# Fitting a nanobody to a RidA family protein

A helical surface that mixes small hydrophobic patches with hydroxyls and charges poses a chemical problem: a binder must cover the nonpolar atoms while giving polar groups partners to replace the water they lose. Here that surface belongs to a RidA family protein, and the binder is a nanobody. All structures and binding outcomes below come from computation, not measurement.

Target sequence: MIGKKQVYGEIPGVPLSGAVRAGDFVFVSGQVPFDEDGKIVTGDITTQTVVVMERIKTLLQHAGCQMEDIVKCNCWLQDTSEFNDFNIVYTSYFSANFPARATVRADLMVDAKVEVDAIAWKPLVSS

Starting nanobody: DVQLQASGGGSVQAGGSLRLSCVASQNISIFPVVGWYRQVPGSQRERVALIAREKIYYAGSVEGRFTISRDNAKNSIYLQMNNLKPEDSAVYYCRAVTRRDYWGQGTQVTVSS

In silico complex, binder last:
Amino acid sequence: MIGKKQVYGEIPGVPLSGAVRAGDFVFVSGQVPFDEDGKIVTGDITTQTVVVMERIKTLLQHAGCQMEDIVKCNCWLQDTSEFNDFNIVYTSYFSANFPARATVRADLMVDAKVEVDAIAWKPLVSS
Amino acid sequence: DVQLQASGGGSVQAGGSLRLSCVASQNISIFPVVGWYRQVPGSQRERVALIAREKIYYAGSVEGRFTISRDNAKNSIYLQMNNLKPEDSAVYYCRAVTRRDYWGQGTQVTVSS
């Protein structure tokens, strides 16, 4: 099945996949801080960033990737004054060789403080 | 759910030391963020020190004087406070964050000049 895109984390009735692998790249849809019930987690930017980054980590694991495989993130923050606290949590998910990143102020499509997407690169290995 | 029990506060003279402890009712190794905050009446809680995964962050006002640590075997988070100043007087709260936000009940630190 080499050469076909693979999808992970499909939600019925929602026109997106959680993640998509195309060859050596995995594209993670923008994650917002949903809890297990599909509601936005109540909390400050520290809590919401933990939830977002853990959701990215889980989707990457389904695609056979780890956080170290991320090469690009886009980050959307509703409030620029919260950037430093966001960055403390975000930075903790990487040891070194940080991914390329864009961070912008934006109103989100849901009532959340933060959204992050990711692109990972991990060549497929035959087992 | 998770309960956090803070202790170790008290009264000391300026230049003194205190060690705060926070014991969790469950395994703290699952918390991406743990830390200490403090609050003076009429103000918002302010970040004092965090352990975010494997990285440590301090507020500038306490860096070099305070040391945060975690002992996963004892489900405990510590704050060693040295060279205390009157402006360090506050209620200190421990915090643990996963997909939910957990706070301890607070422990009073009072530093007299």

Numbering is sequential along each chain, not by an antibody scheme. Substitutions always belong to the binder, and each candidate is built from and compared with the running best.

Initially, CDR1 residue P32 rests on target V50, CDR2 meets the target from I88 to F94, and CDR3 engages it from D44 to V50. Framework R47 forms a salt bridge with target D85.

## V33W + R95T

When V33W + R95T is introduced, the predicted complex is far weaker. V33 in CDR1 originally grazes target T46, V50 and V89, while R95 in CDR3 pairs with target D44, packs against T46 and hydrogen-bonds to T47. The candidate cannot be placed reliably, so crowding by tryptophan and loss of the salt bridge are only possible explanations.

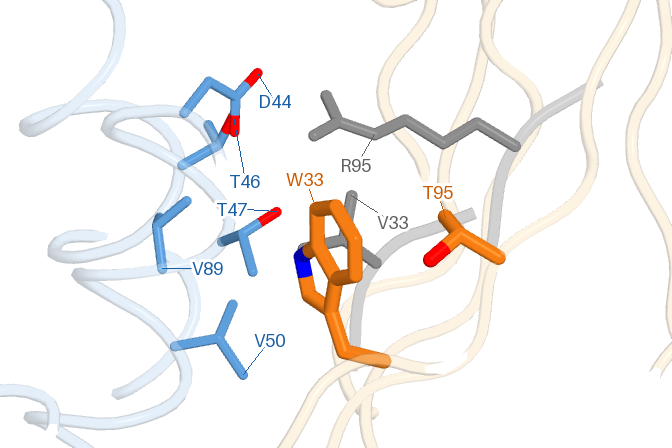
V33W + R95T near target D44, T46 and V50, with old side chains gray, new ones orange and target residues blue. In every panel, a dashed line is a polar contact in that particular model; the text follows the consensus of the predictions, so the two can differ.

## V33T + R53K

Where V33T + R53K is made, predicted affinity falls steeply. In CDR2, lysine keeps arginine's packing on target S92 and Y93 and its unfavorable proximity to K57, but loses the hydrogen bond to the S92 backbone. The more polar T33 only brushes target V50, and P32 loses its packing there. Either substitution could be responsible.

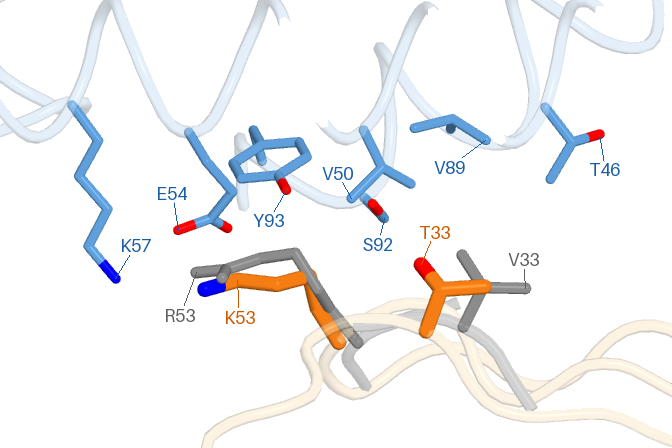
V33T + R53K near target V50, K57, S92 and Y93.

## R95N + V97Y

Bottom line on R95N + V97Y: much poorer predicted binding. Asparagine cannot reproduce the salt bridge to target D44, and tyrosine may be too large where V97 fits against target T47 and V50. No dependable structure emerges to test either idea.

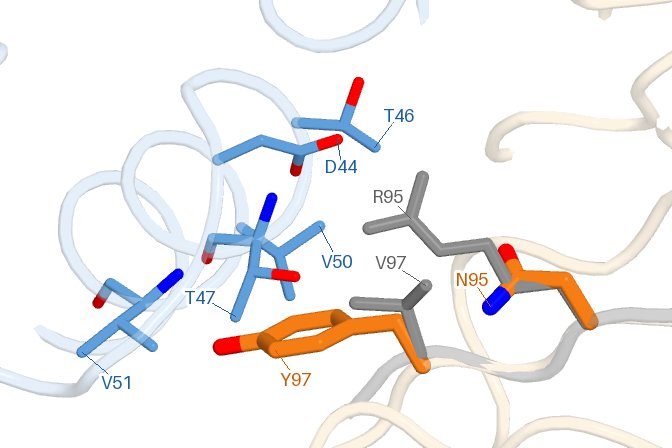
R95N + V97Y laid onto the earlier design's pose, near target D44, T47 and V50.

## P32F + K55Y

P32F + K55Y renders the binder neither more nor less potent in predicted binding. F32 reaches target E54 as well as V50. In CDR2, K55's hydrogen bonds to the backbone of target T91 and F94 give way to tyrosine packing on I88, T91 and S92, perhaps an even trade. The starting design remains the running best.

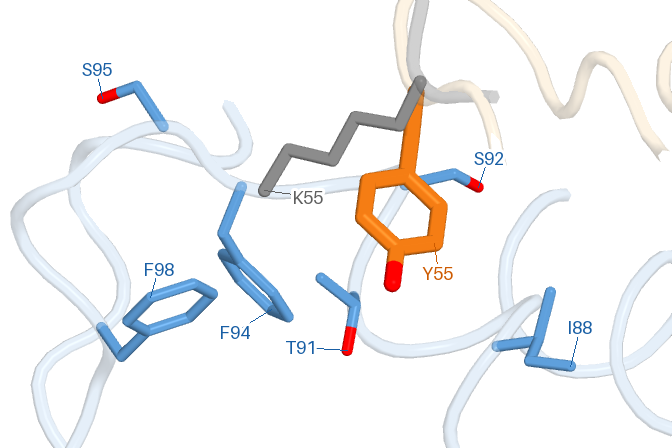
K55Y near target I88, T91, S92 and F94.

## R53M + K55E

When R53M + K55E is introduced, the modelled complex is much weaker. Methionine removes the like charge near target K57 but forfeits the S92 backbone bond, and E55 finds no stable partner. Neither new side chain can donate a hydrogen bond to a backbone carbonyl, which plausibly explains the loss.

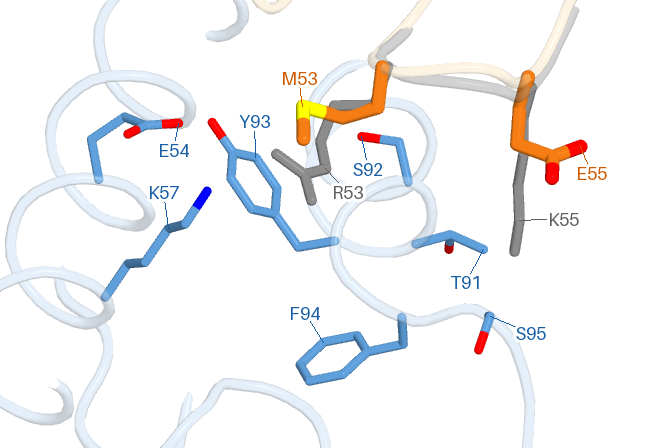
R53M + K55E near target K57, T91, S92 and F94.

## V33Y + D101L

Where V33Y + D101L is made, computed affinity drops sharply. Leucine removes a CDR3 negative charge near target D44, and tyrosine replaces a small, lightly contacting valine. The resulting geometry is uncertain, but together with V33W it suggests little room for a ring at position 33.

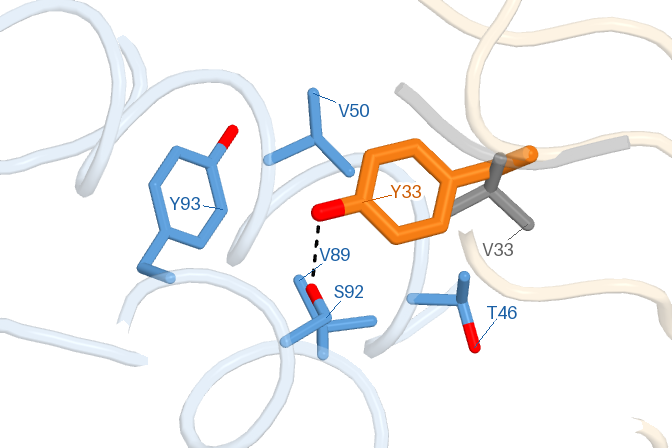
V33Y near target T46, V50 and V89.

## T98R + R99W

Bottom line on T98R + R99W: improved predicted binding. Both original CDR3 residues only skim the target. Now R98 forms a salt bridge with target E54, and W99 lays its broad ring against target V51, E54 and R55. D101 also gains a hydrogen bond to target T47, and V33 packs against target V50. Charge pairing and added burial may both contribute. This candidate becomes the running best.

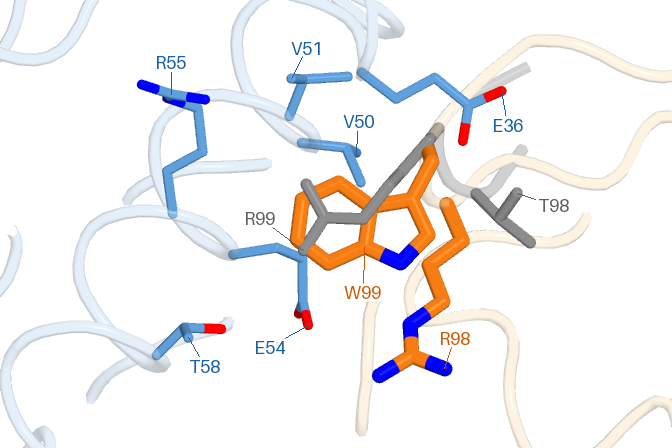
T98R + R99W near target V51, E54 and R55.

## R53K + W99S

R53K + W99S renders the binder less potent in predicted binding. K53 gains a salt bridge to target E54 but loses the S92 backbone bond, while small S99 gives up tryptophan's packing. The extra charge pair apparently cannot cover these losses.

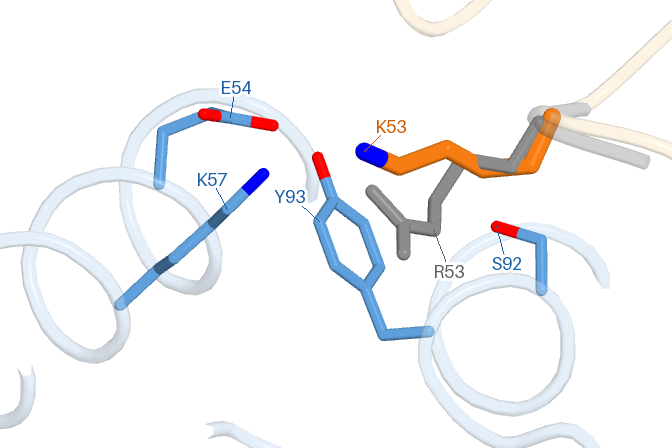
R53K near target E54, K57, S92 and Y93.

## Y57L + R98Y

When Y57L + R98Y is introduced, the predicted complex is weaker. In CDR2, L57 still touches target I88 but lacks tyrosine's hydrogen bond to T91. Y98 lies against target E54 without pairing with its charge. Packing alone seems a poor replacement for these polar interactions.

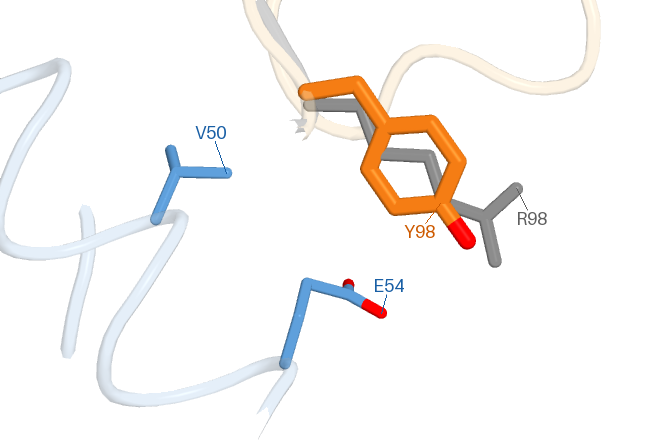
R98Y near target V50 and E54.

## V97T + R100S

Where V97T + R100S is made, predicted affinity slips. T97 keeps valine's contacts with target T47 and V50, while S100 loses arginine's glancing contact with T47. These small changes explain little, although burying a hydroxyl at position 97 may be costly.

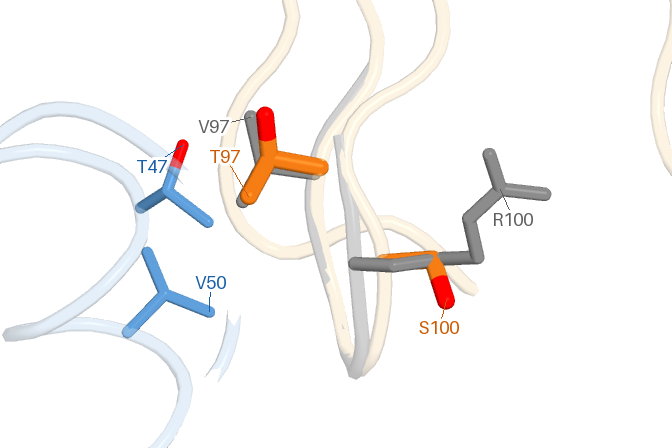
V97T + R100S near target T47 and V50.

## R95S + V97L

Bottom line on R95S + V97L: predicted binding essentially unaffected. Serine loses all of R95's contacts, including the salt bridge to target D44. Leucine extends its packing to target T46, which also gains a hydrogen bond from binder R47. These gains may compensate, but the pair is not carried forward.

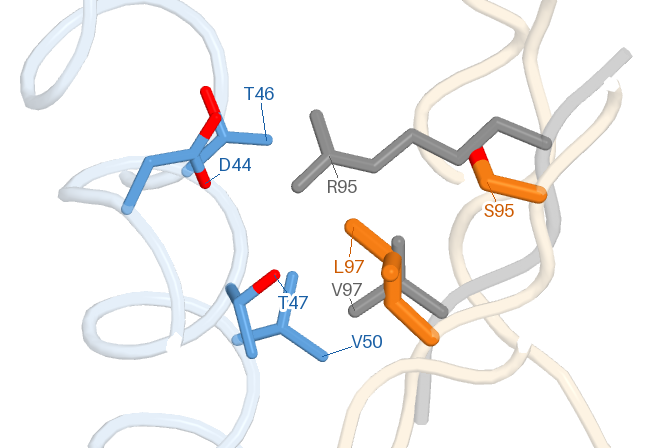
R95S + V97L near target D44, T46, T47 and V50.

## R53N + D101E

R53N + D101E renders the binder more potent in predicted binding. Neutral N53 removes the positive charge near target K57, keeps the S92 backbone bond and adds one to that serine's side chain. E101 makes the same contacts as aspartate, bonding to target T47 while staying near D44. The contacts point toward N53, though neither substitution is tested alone. Both join the running best.

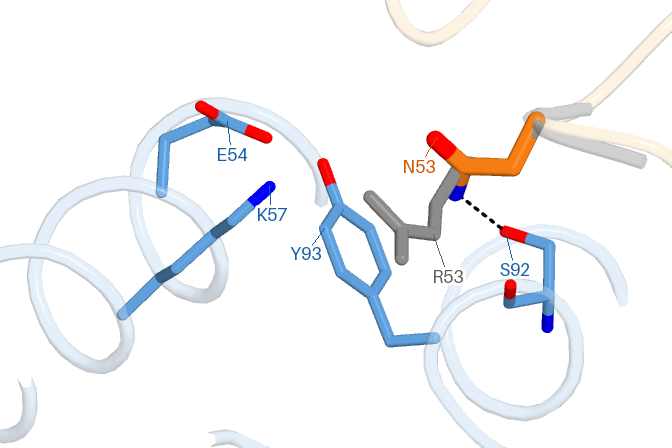
R53N near target K57, S92 and Y93.

## P32M + E101Y

When P32M + E101Y is introduced, the computed complex is far weaker. M32 preserves proline's current contacts with target V50 and E54. Y101 abandons the hydrogen bond to target T47 and rests on G43, and N53 loses its backbone bond to target S92. These polar losses may outweigh relief of the repulsion with target D44.

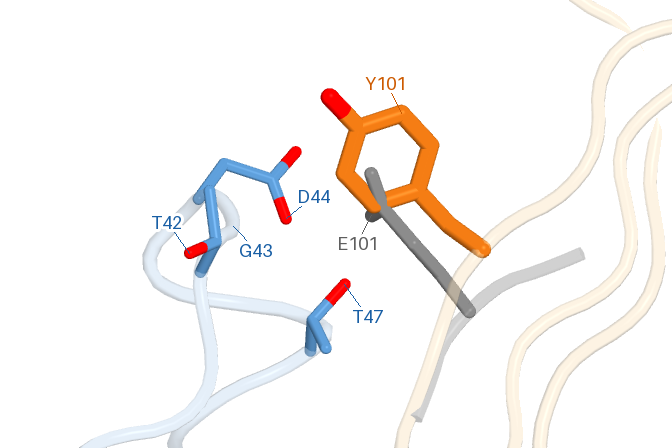
E101Y near target G43, D44 and T47.

## R95K + V97I

Where R95K + V97I is made, predicted affinity is preserved. Lysine retains the salt bridge to target D44 and the hydrogen bond to T47, while isoleucine takes over packing against target T46. Conserved chemistry probably explains the tie, and the running best stands.

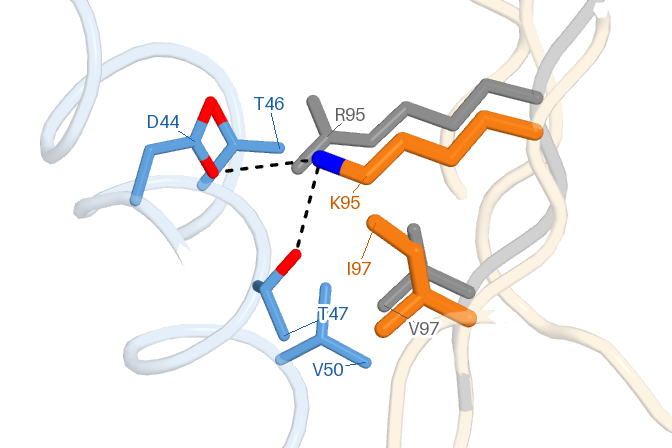
R95K + V97I near target D44, T46, T47 and V50.

## P32I + Y57E

Bottom line on P32I + Y57E: modelled binding about the same. I32 adds target Y93 to proline's contacts, and E57 packs against target I88 as tyrosine does. A ring at position 57 seems dispensable in this pairing. Neither substitution is kept.

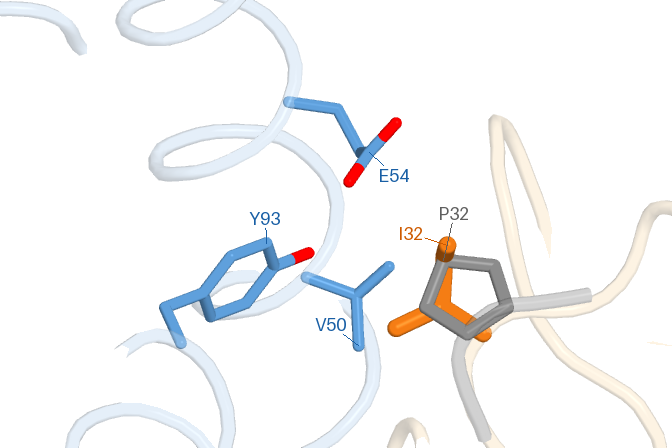
P32I near target V50, E54 and Y93.

## R95D + E101S

R95D + E101S renders the binder less potent in predicted binding. D95 loses the salt bridge to target D44, and neither shortened side chain hydrogen-bonds to target T47. Lost reach and a reversed charge are both plausible causes.

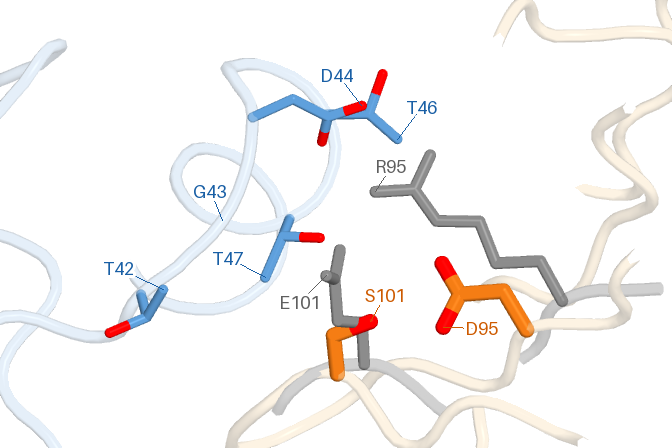
R95D + E101S near target D44, T46 and T47.

## A52I + R100Y

When A52I + R100Y is introduced, the predicted complex is much weaker. Both positions go from marginal to closer contact: I52 in CDR2 meets target S92, and Y100 meets target D35 and E36, bonding to the E36 backbone. These gains do not explain the result. N53 loses its backbone bond to target S92, perhaps because its bulkier neighbor shifts the loop.

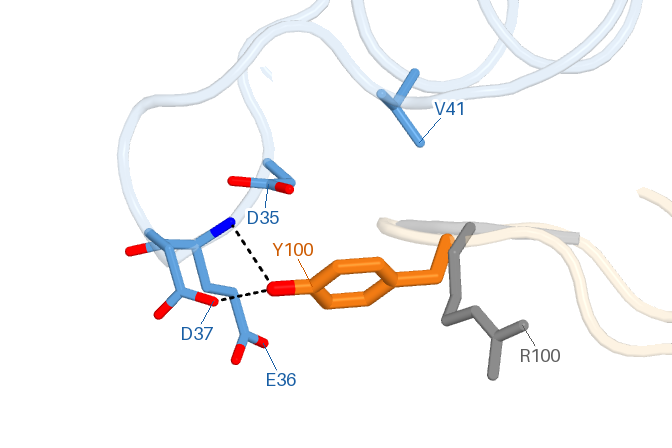
R100Y near target D35, E36, D37 and V41.

## P32G + N53H

Where P32G + N53H is made, expected affinity declines. Histidine keeps asparagine's hydrogen bonds to target S92 and adds packing on Y93. Glycine surrenders proline's packing on target V50 and E54, and K55 loses its bond to the target F94 backbone. A more flexible CDR1 with less contact may contribute.

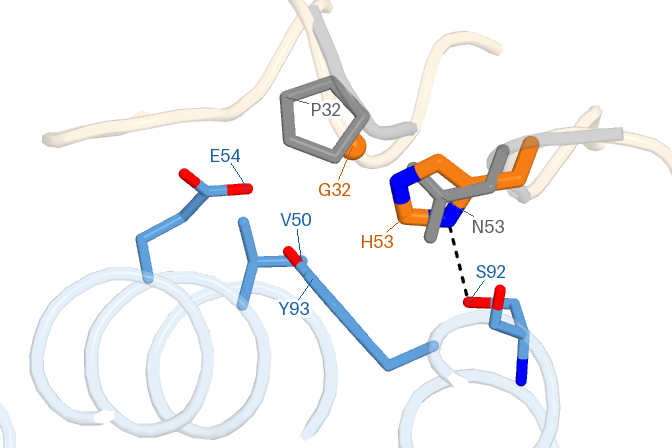
P32G + N53H near target V50, E54, S92 and Y93.

## R53N + T98R + R99W + D101E

The overall best carries these four substitutions. It is predicted to bind better than the starting nanobody, and its interface is modelled with confidence.

Final sequence: DVQLQASGGGSVQAGGSLRLSCVASQNISIFPVVGWYRQVPGSQRERVALIANEKIYYAGSVEGRFTISRDNAKNSIYLQMNNLKPEDSAVYYCRAVRWREYWGQGTQVTVSS

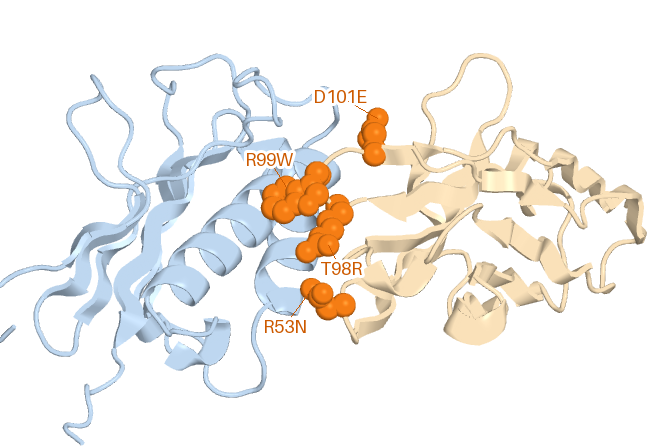
The final complex, with the target pale blue, the binder pale orange, and R53N + T98R + R99W + D101E as orange spheres.

## What this target wants from a binder

The predictions favor hydrogen-bond donors in CDR2: neutral N53 for target S92, and K55 for the backbone of target T91 and F94. In CDR3 they favor positive R98 and aromatic W99 around target E54, an aliphatic residue at 97 against target T47 and V50, and a carboxylate at 101 that bonds to target T47. Arginine or lysine at 95 suits target D44, although serine is tolerated alongside L97. Nonpolar residues at 32 and 33 cover target V50, and framework R47 pairs with target D85.

Because substitutions come in pairs, individual warnings remain inferences. The predictions disfavor large rings at 33, 97 or 101, added bulk at 52 with tyrosine at 100, glycine at 32, and acidic residues at 55 or 95. Above all, they caution against giving up a polar interaction without something to compensate for it.